The target is a heavy-metal-associated domain-containing protein from Azonexus.

Target sequence: MHRQLFKVGGLNDIHRMQMLTSAIQDLPSVTHIDISLESSEVDVEHGNFVSPEEILQAIVDAGFDAEYTAH

Starting antibody Fv, numbered sequentially along each chain: VH: QVQLQQPGAELVKPGTSMKLSCKASGYSFTYSYMHWVKQRPGQGLEWIGMIYVRYGDTKYNENFKSKATLTVDKSSSTAYMQFSSLTSEDSAVYYCVRVTYSRARFGGAYAYWGQGTTLTVSS VL: DIVLTQSPASLAVSLGQRATISCRASESVTKGYVVKLHWYQQKPGQPPKLLIFRGSILESGIPVRFSGSGSRTDFTLTINPVEADDVATYYCHQFRSLSWTFGSGTKLEIK

Predicted complex (target, then binder):
């Protein structure tokens, strides 16, 4: 099981948080999502059937600016 | 646009092994999932397994774990299903099915079906 | 494995009438707010053709007389009115799991 932290711009209210959650939950192999509005961060726990690049693309496709540090 | 090229037909003898191909074009092959589905004449659809192209990780239907091996060749954008020891029960149409979960323009969770390969295992 | 029970197995409907096909899942195929079930049409010699995306979204190029409804475990495909071109077998397909399952199919005929 992998965890990946994303810094997410435009995450400023509960409606935007729900949109982000739905976009990430649509992906296979996502097991847990923690969103912090205060720090503008999303922590995603996932298995081997999705990559951080796909999670990033889903966040961007949902209308957010995002980045992460590859390990 | 998206295309999945499968051979139309294959005729093989029992007890042999062979590899069915599915050549993909018109999309990002690396960020996609390839599923394989079996359909015997007049029968329903049976899921065989899937491969996540980026990492090569696979998941199989238990009934097919000893029968089929899924691989990809990223350089040629081709997915393969290799059979072990064919029998007449393997005579069917085999579909490759591309899935992507990227949300770029309604592409998320969209399944695109190849035309299928009709495999005949002569008795 | 998520079992999809499709009913009826076959259906004969007069032209212009309503056809209703049911798909019941052994456990929810909805994850959060996202329905992970498709409906397909298959004619002889052809691959399955997507009709209804994620339970209720009509696929591009599919006539509006096709519609889908339902959530979690109970899903319905409706064809109204039925036309001659609708003679085919219809399948539900769950992708909540990476281990896909399909309904056994419903063969639609014109009586």
């Amino acid at each position: 099981m992998h965890r990946q932290l994303f810094k997410v711009g435009g995450l400023n209210d509960i409606h935007r948080m729900q949109m982000l959650t739905s976009a990430i939950q649509d992906l296979p192999s996502v097991t847990h999502i923690d969103i912090s509005l205060e720090s503008s961060e999303v922590d995603v726990e996932h298995g081997n059937f999705v990559s951080p690049e796909e999670i990033l693309q889903a966040i961007v496709d949902a209308g957010f600016d995002a980045e992460y540090t590859a390990h | 646009q998206v295309q999945l090229q499968q051979p139309g037909a294959e005729l093989v003898k029992p007890g042999t092994s062979m590899k069915l191909s599915c050549k993909a074009s018109g999309y990002s092959f690396t960020y996609s999932y390839m599923h394989w589905v079996k359909q015997r004449p007049g029968q329903g659809l049976e899921w065989i397994g899937m491969i996540y192209v980026r990492y090569g990780d696979t998941k199989y239907n238990e009934n097919f774990k000893s029968k089929a091996t899924l691989t990809v060749d990223k350089s040629s954008s081709t997915a393969y299903m290799q059979f072990s020891s064919l029998t007449s029960e393997d005579s069917a149409v085999y579909y490759c099915v591309r899935v992507t979960y990227s949300r770029a323009r309604f592409g998320g969770a969209y399944a695109y079906w190849g035309q299928g390969t009709t495999l005949t295992v002569s008795s | 494995d998520i079992v999809l029970t499709q009913s009826p197995a076959s259906l004969a409907v007069s032209l212009g009438q309503r056809a209703t096909i049911s798909c019941r899942a052994s456990e929810s195929v909805t994850k959060g707010y996202v329905v992970k079930l498709h409906w397909y049409q298959q004619k002889p010699g052809q691959p399955p053709k997507l009709l209804i995306f994620r339970g209720s979204i009509l696929e591009s190029g599919i006539p509006v007389r096709f519609s889908g409804s339902g959530s979690r475990t109970d899903f319905t495909l409706t064809i109204n009115p039925v036309e001659a071109d609708d003679v085919a077998t219809y399948y539900c397909h769950q992708f909540r799991s990476l281990s896909w399952t399909f309904g056994s199919g419903t063969k639609l005929e014109i009586k």

All structures and effects described here come from a structure prediction model and may not reflect real binding.

The first mutant is VL G32N, in CDR-L1, where the glycine only grazes the target's Gln25. The predicted effect is negative. The asparagine hydrogen-bonds to Gln25, but VL Lys31 and VL Lys36 lose their bonds to the target backbone at Val30 and Asp26, respectively. The new bond probably does not repay that disturbance, and the starting design remains the template.

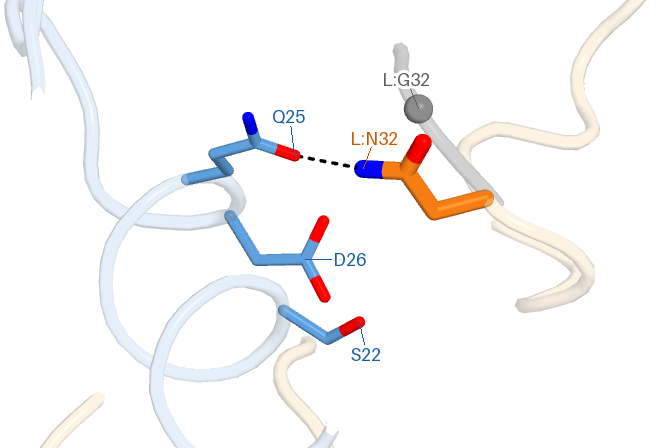
VL G32N near the target's Ser22, Gln25 and Asp26, with the old side chain gray, the new one orange and target residues blue. Throughout, dashed lines are the polar contacts of just the one model drawn; the text goes by what most predictions agree on, which may be fewer bonds.

VH Y101I comes paired with VL V34R. The CDR-H3 tyrosine lies against the target's Asp26, Leu27 and Pro28, while the CDR-L1 valine brushes Ser22 and Asp26. This mutant ranks far lower, and the model cannot place it with confidence. Isoleucine may be a poor substitute for a flat ring on that surface, though the arginine could also be responsible.

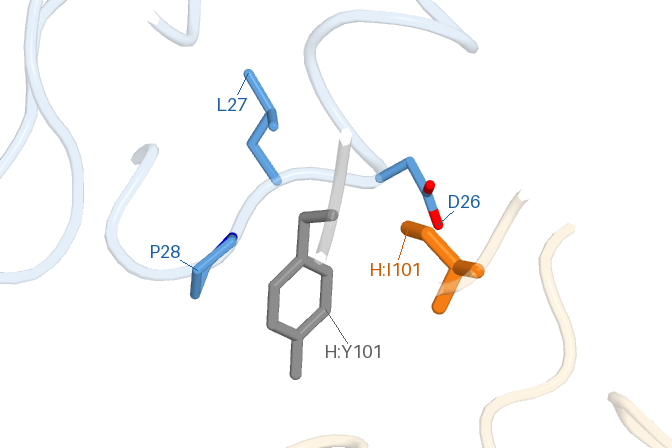
VH Y101I, overlaid on the template's pose, with the target's Asp26, Leu27 and Pro28.

Next are VH Y55F, in CDR-H2, and VL R54P, in CDR-L2. The tyrosine rests on the target's Ser51, and the arginine forms a salt bridge with Asp26. The predicted loss is large, and no reliable pose emerges. Proline removes a charge partner and constrains the backbone, so it is the likelier culprit, but the missing tyrosine hydroxyl is not tested separately.

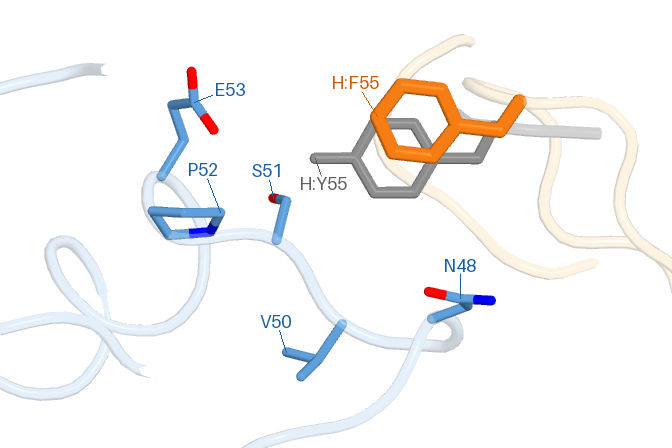
VH Y55F, overlaid on the template's pose, near the target's Asn48, Val50 and Ser51.

VH Y55R, on its own, replaces that same tyrosine over the target's Ser51. It outperforms the template in silico. The arginine hydrogen-bonds to the backbone of Asn48, plausibly because its long side chain can carry a donor to an exposed loop carbonyl. Elsewhere, VH Ser102 gains a bond to the target's Asp61, and VL Tyr33 picks up Gln18 and Gln25, although VH Tyr31 leaves Glu53. This mutant becomes the template.

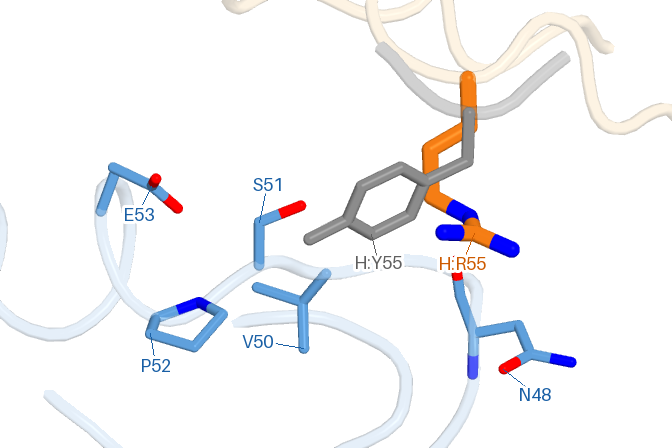
VH Y55R with the target's Asn48, Val50, Ser51 and Glu53.

VL G32Q returns to the glycine at the edge of the target's Gln25. The ranking is essentially unchanged. Glutamine bonds to Gln25 and reaches on to His32 and Ile33, including the Ile33 backbone. Meanwhile VH Tyr52 loses a hydrogen bond to the target's Ser51, and VL Tyr33 leaves Gln18. Gains and losses appear to cancel, and the swap is not kept.

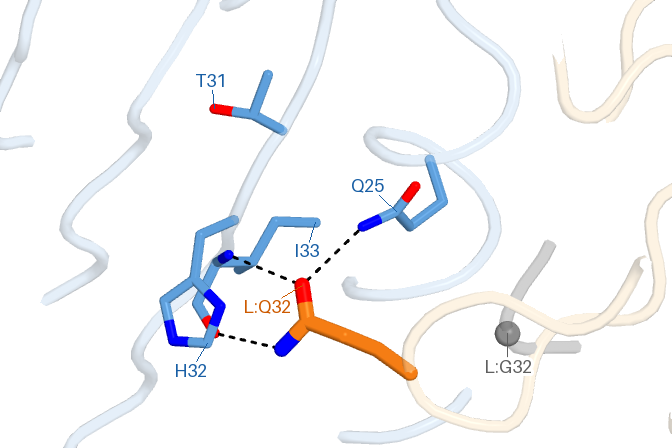
VL G32Q with the target's Gln25, Thr31, His32 and Ile33.

In CDR-H3, VH Y110W enlarges a ring that has only slight contact with the target's Asp26. The predicted effect is neutral. Tryptophan engages Asp26 no more than tyrosine does, suggesting that this position is too peripheral for extra bulk to help. The template keeps its tyrosine.

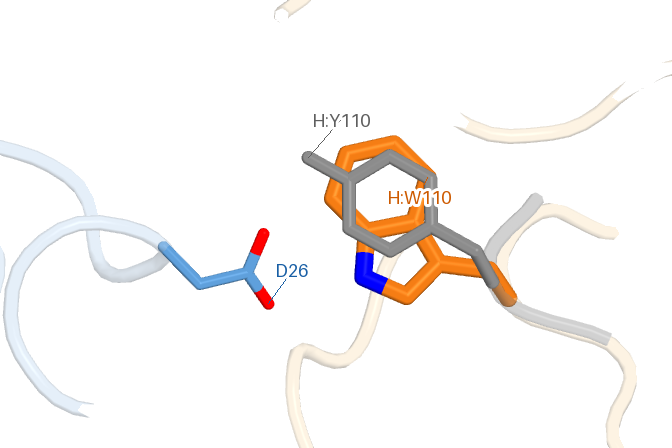
VH Y110W beside the target's Asp26.

VL K36H changes a CDR-L1 lysine that lies against the target's Asp26 and hydrogen-bonds to the backbone of Gln25 and Asp26. The result is a large predicted loss, with no dependable placement of the antibody. Carbonyls at the end of a helix, next to an acidic side chain, suit a flexible cation. Histidine, shorter and mostly neutral, probably offers neither the reach nor the charge.

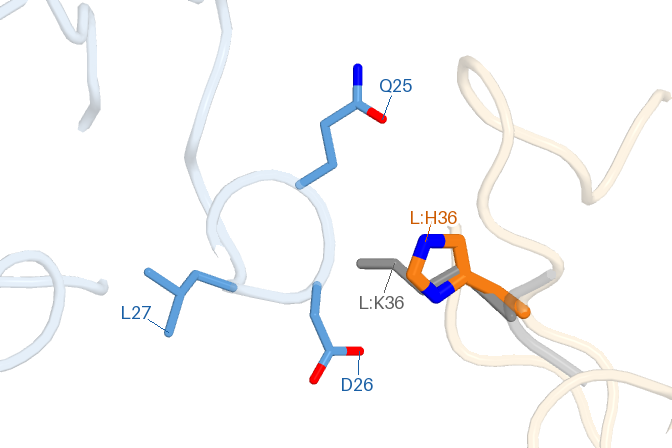
VL K36H, overlaid on the template's pose, with the target's Gln25, Asp26 and Leu27.

In CDR-H1, VH Y33K replaces a tyrosine that sits against the target's Pro28 and bonds to the Phe49 backbone. It underperforms severely in silico, and the pose becomes uncertain. Lysine can donate a hydrogen bond, but it has no ring to set against proline, which is likely what this site requires.

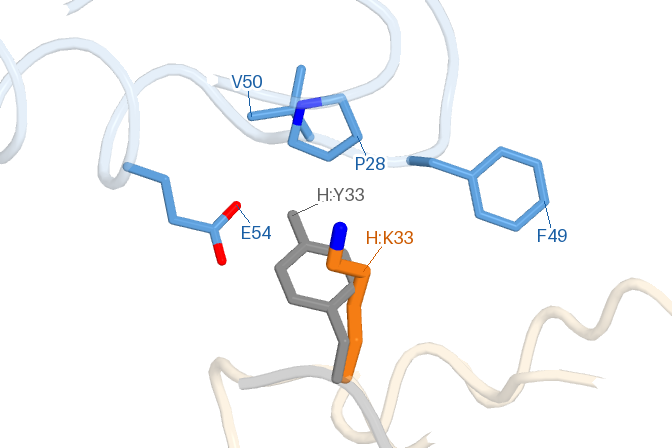
VH Y33K, overlaid on the template's pose, with the target's Pro28, Phe49, Val50 and Glu54.

VH T58Y and VL G32L alter two marginal positions, the CDR-H2 threonine skimming the target's Phe49 and the glycine skimming Gln25. Together they rank much lower. The tyrosine stays marginal and the leucine settles against Gln25, while VL Tyr33 loses the target's Gln18 and Gln25, and VH Ser102 its bond to Asp61. The blame cannot be divided, but each side chain tried at VL position 32 costs contacts elsewhere, so glycine may suit this loop.

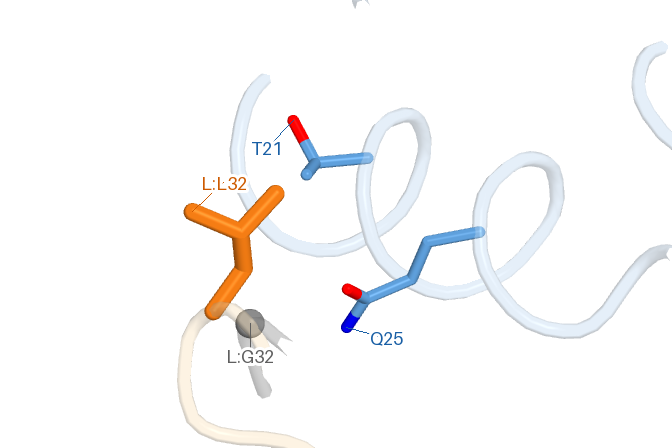
VL G32L with the target's Thr21 and Gln25.

VH R54H and VH D57N both fall in CDR-H2. The arginine touches the target's Ser51 and forms a salt bridge with Glu53, and the aspartate lies against Phe49. The predicted effect is positive. Histidine gives up the salt bridge and only grazes Ser51, whereas asparagine keeps Phe49 and adds a hydrogen bond to the Asn48 backbone. VH Arg55 also closes against the target's Asn48, and VH Tyr31 regains Glu53. An amide can donate to a carbonyl where a carboxylate cannot, which may explain the gain, although neither swap is tested alone. Both enter the template.

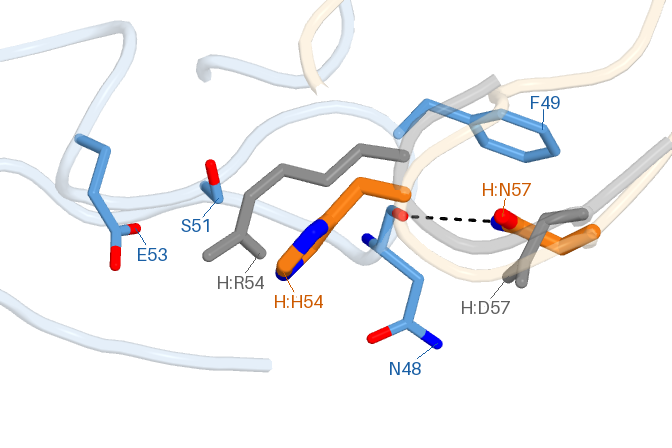
VH D57N and VH R54H with the target's Asn48, Phe49, Ser51 and Glu53.

The next mutant combines VH Y101F with VH S102Y. The tyrosine covers the target's Asp26 through Pro28, and the serine now has only faint contact with Gln57 and Asp61. It ranks lower. Phenylalanine preserves the ring's contacts and the new tyrosine meets Gln57, but VH Arg55 loosens from the target's Asn48 and VH Lys59 leaves Phe49. Either the lost hydroxyl or the added bulk could be unsettling the fit.

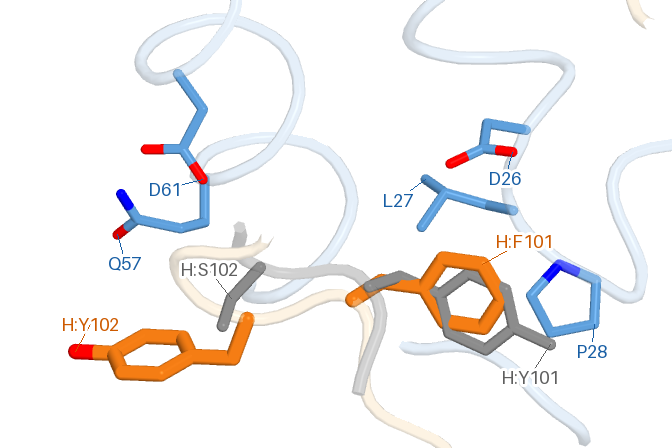
VH Y101F and VH S102Y with the target's Asp26, Leu27, Pro28, Gln57 and Asp61.

VH Y52N is made alongside VH S102H. The CDR-H2 tyrosine contacts the target's Asn48, Phe49, Val50 and Glu54, and hydrogen-bonds to Ser51 and Glu54, while the serine is on the fringe of Gln57 and Asp61. A large predicted loss follows. Asparagine holds only Phe49, histidine scarcely reaches Asp61, and the pose shifts, costing VH Tyr33 its bond to the target's Glu54. Losing so well connected a tyrosine is the probable cause, though the histidine may contribute.

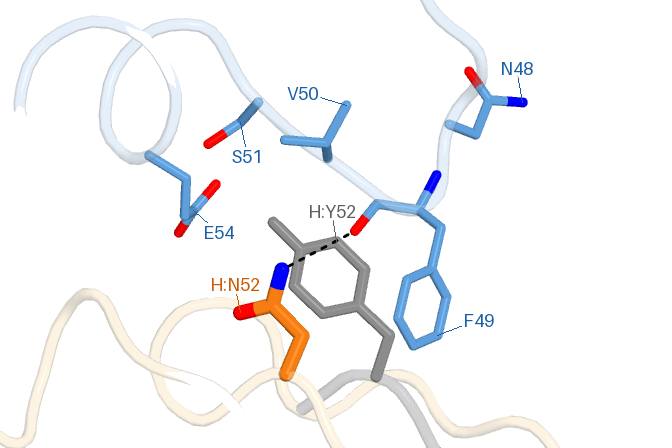
VH Y52N with the target's Asn48, Phe49, Val50, Ser51 and Glu54.

VH A104R and VL L98Q change a CDR-H3 alanine lightly touching the target's Asp26 and Asp61, and a CDR-L3 leucine nestled against Pro28 and Phe49. The predicted effect is strongly negative. Despite the nearby acids, arginine finds no stable partner, and glutamine keeps Pro28 but loses Phe49. A polar amide seems ill suited to this hydrophobic patch, although the arginine's share of the loss is unknown.

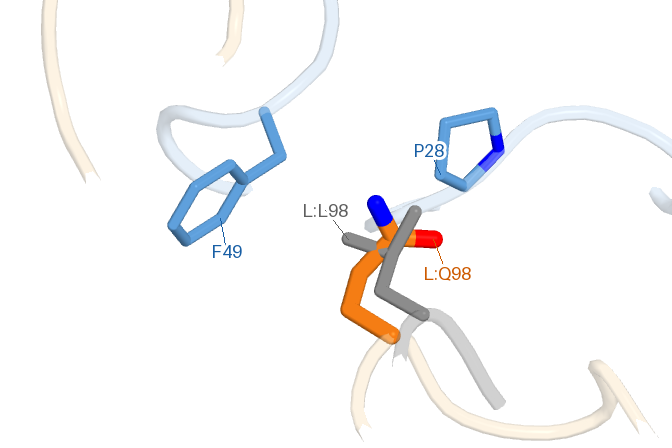
VL L98Q with the target's Pro28 and Phe49.

VH Y101I appears again, this time with VL Y33H. The VH tyrosine spans the target's Asp26 through Pro28, and the VL tyrosine now just brushes Gln18 and Ser22. The mutant underperforms by a wide margin in silico. Isoleucine contacts Leu27 and Glu54 but abandons Asp26 and Pro28, the histidine makes no lasting contact, and VH Tyr33 loosens from the target's Phe49 and Glu54. Both mutants with this isoleucine fare badly, pointing to a need for the ring, though each carries a second swap.

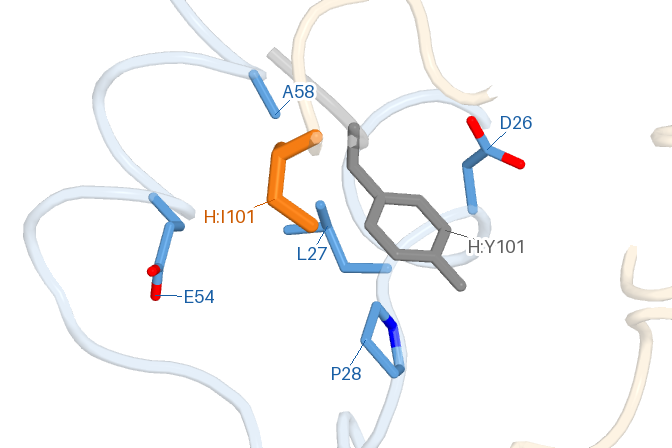
VH Y101I with the target's Asp26, Leu27, Pro28 and Glu54.

VH Y33H tests a tyrosine that, in this template, lies against the target's Pro28, Phe49 and Glu54 and bonds to both Glu54 and the Phe49 backbone. It ranks lower. Histidine keeps Pro28 and the backbone bond, but loses Glu54 and the close fit against Phe49. The loss is milder than with lysine, which suggests that a small ring does part of the job and that the full phenol is needed for the rest.

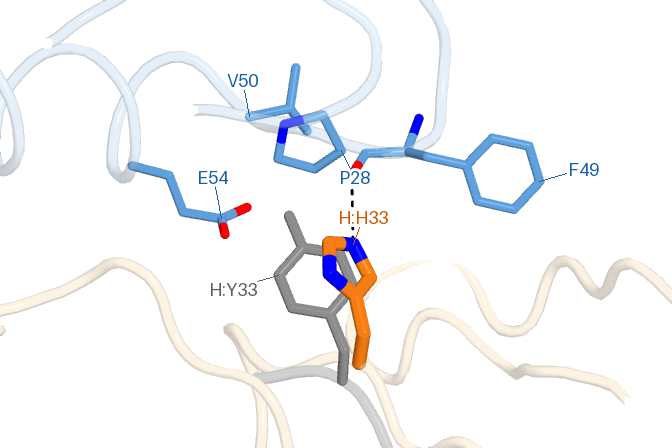
VH Y33H with the target's Pro28, Phe49, Val50 and Glu54.

VH R55K is combined with VH G108D. The arginine lies along the target's Asn48 and bonds to its backbone, while the CDR-H3 glycine has no consistent target contact. The outcome is a predicted loss. Lysine lets go of Asn48 and only grazes Ser51, and the aspartate finds no partner. Positive charge alone seems insufficient here, with the guanidinium's reach and geometry likely mattering, but the aspartate could also be disturbing its loop.

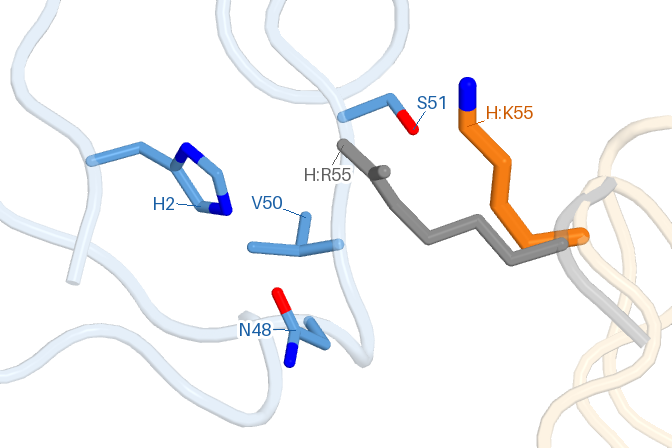
VH R55K with the target's His2, Asn48, Val50 and Ser51.

VH A111I alters a CDR-H3 alanine that makes no regular contact with the target. It ranks level with the template. Isoleucine does not engage the target either, so the extra bulk appears tolerated but unproductive, and it is not kept.

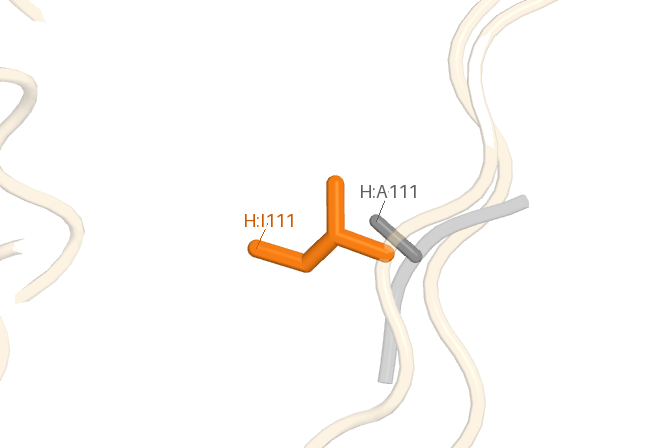
VH A111I, with no target residue close enough to be drawn.

The best design is therefore the template carrying VH R54H, Y55R and D57N, all in CDR-H2. It ranks far higher than the starting design, and its predicted interface is moderately confident.

Final sequence: VH: QVQLQQPGAELVKPGTSMKLSCKASGYSFTYSYMHWVKQRPGQGLEWIGMIYVHRGNTKYNENFKSKATLTVDKSSSTAYMQFSSLTSEDSAVYYCVRVTYSRARFGGAYAYWGQGTTLTVSS VL: DIVLTQSPASLAVSLGQRATISCRASESVTKGYVVKLHWYQQKPGQPPKLLIFRGSILESGIPVRFSGSGSRTDFTLTINPVEADDVATYYCHQFRSLSWTFGSGTKLEIK

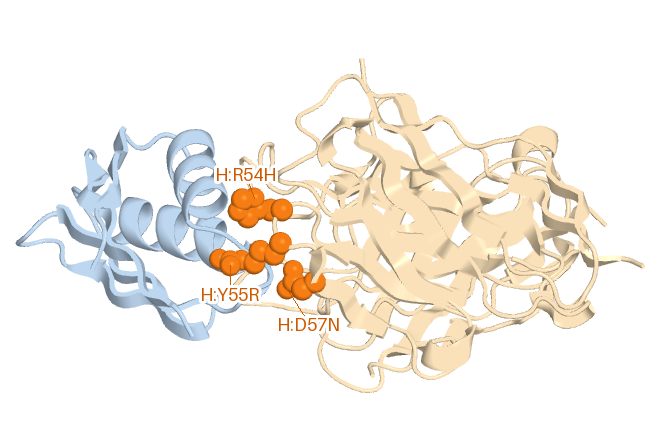
The whole final complex, with the target pale blue, the binder pale orange and the side chains that differ from the start as orange spheres.

The predictions favor a binder that covers the target's Pro28 and Phe49 with aromatic and hydrophobic side chains and satisfies the polar groups around them. Tyrosines at VH 33 and 52 suit this well, combining ring contacts with hydrogen bonds to the target's Glu54 and its Phe49 to Ser51 loop. VH Tyr101 lies over the target's Asp26 through Pro28, while VH Met50 and VL Leu98 add nonpolar cover for Phe49.

At one edge, the target's Asn48 backbone appears to reward hydrogen-bond donors, supplied by VH Arg55 and VH Asn57. At the other, the target's Asp26 and nearby carbonyls favor a long cation such as VL Lys36. Not every charge pair is needed, since the design ranks higher even after giving up the salt bridge to the target's Glu53.

The predictions argue against shrinking or removing the central tyrosine rings, shortening and neutralizing VL Lys36 and, less certainly, making VL Leu98 polar. Larger side chains at peripheral positions such as VL 32, VH 110 and VH 111 bring no predicted gain, and a new contact there is worth little if it displaces existing ones.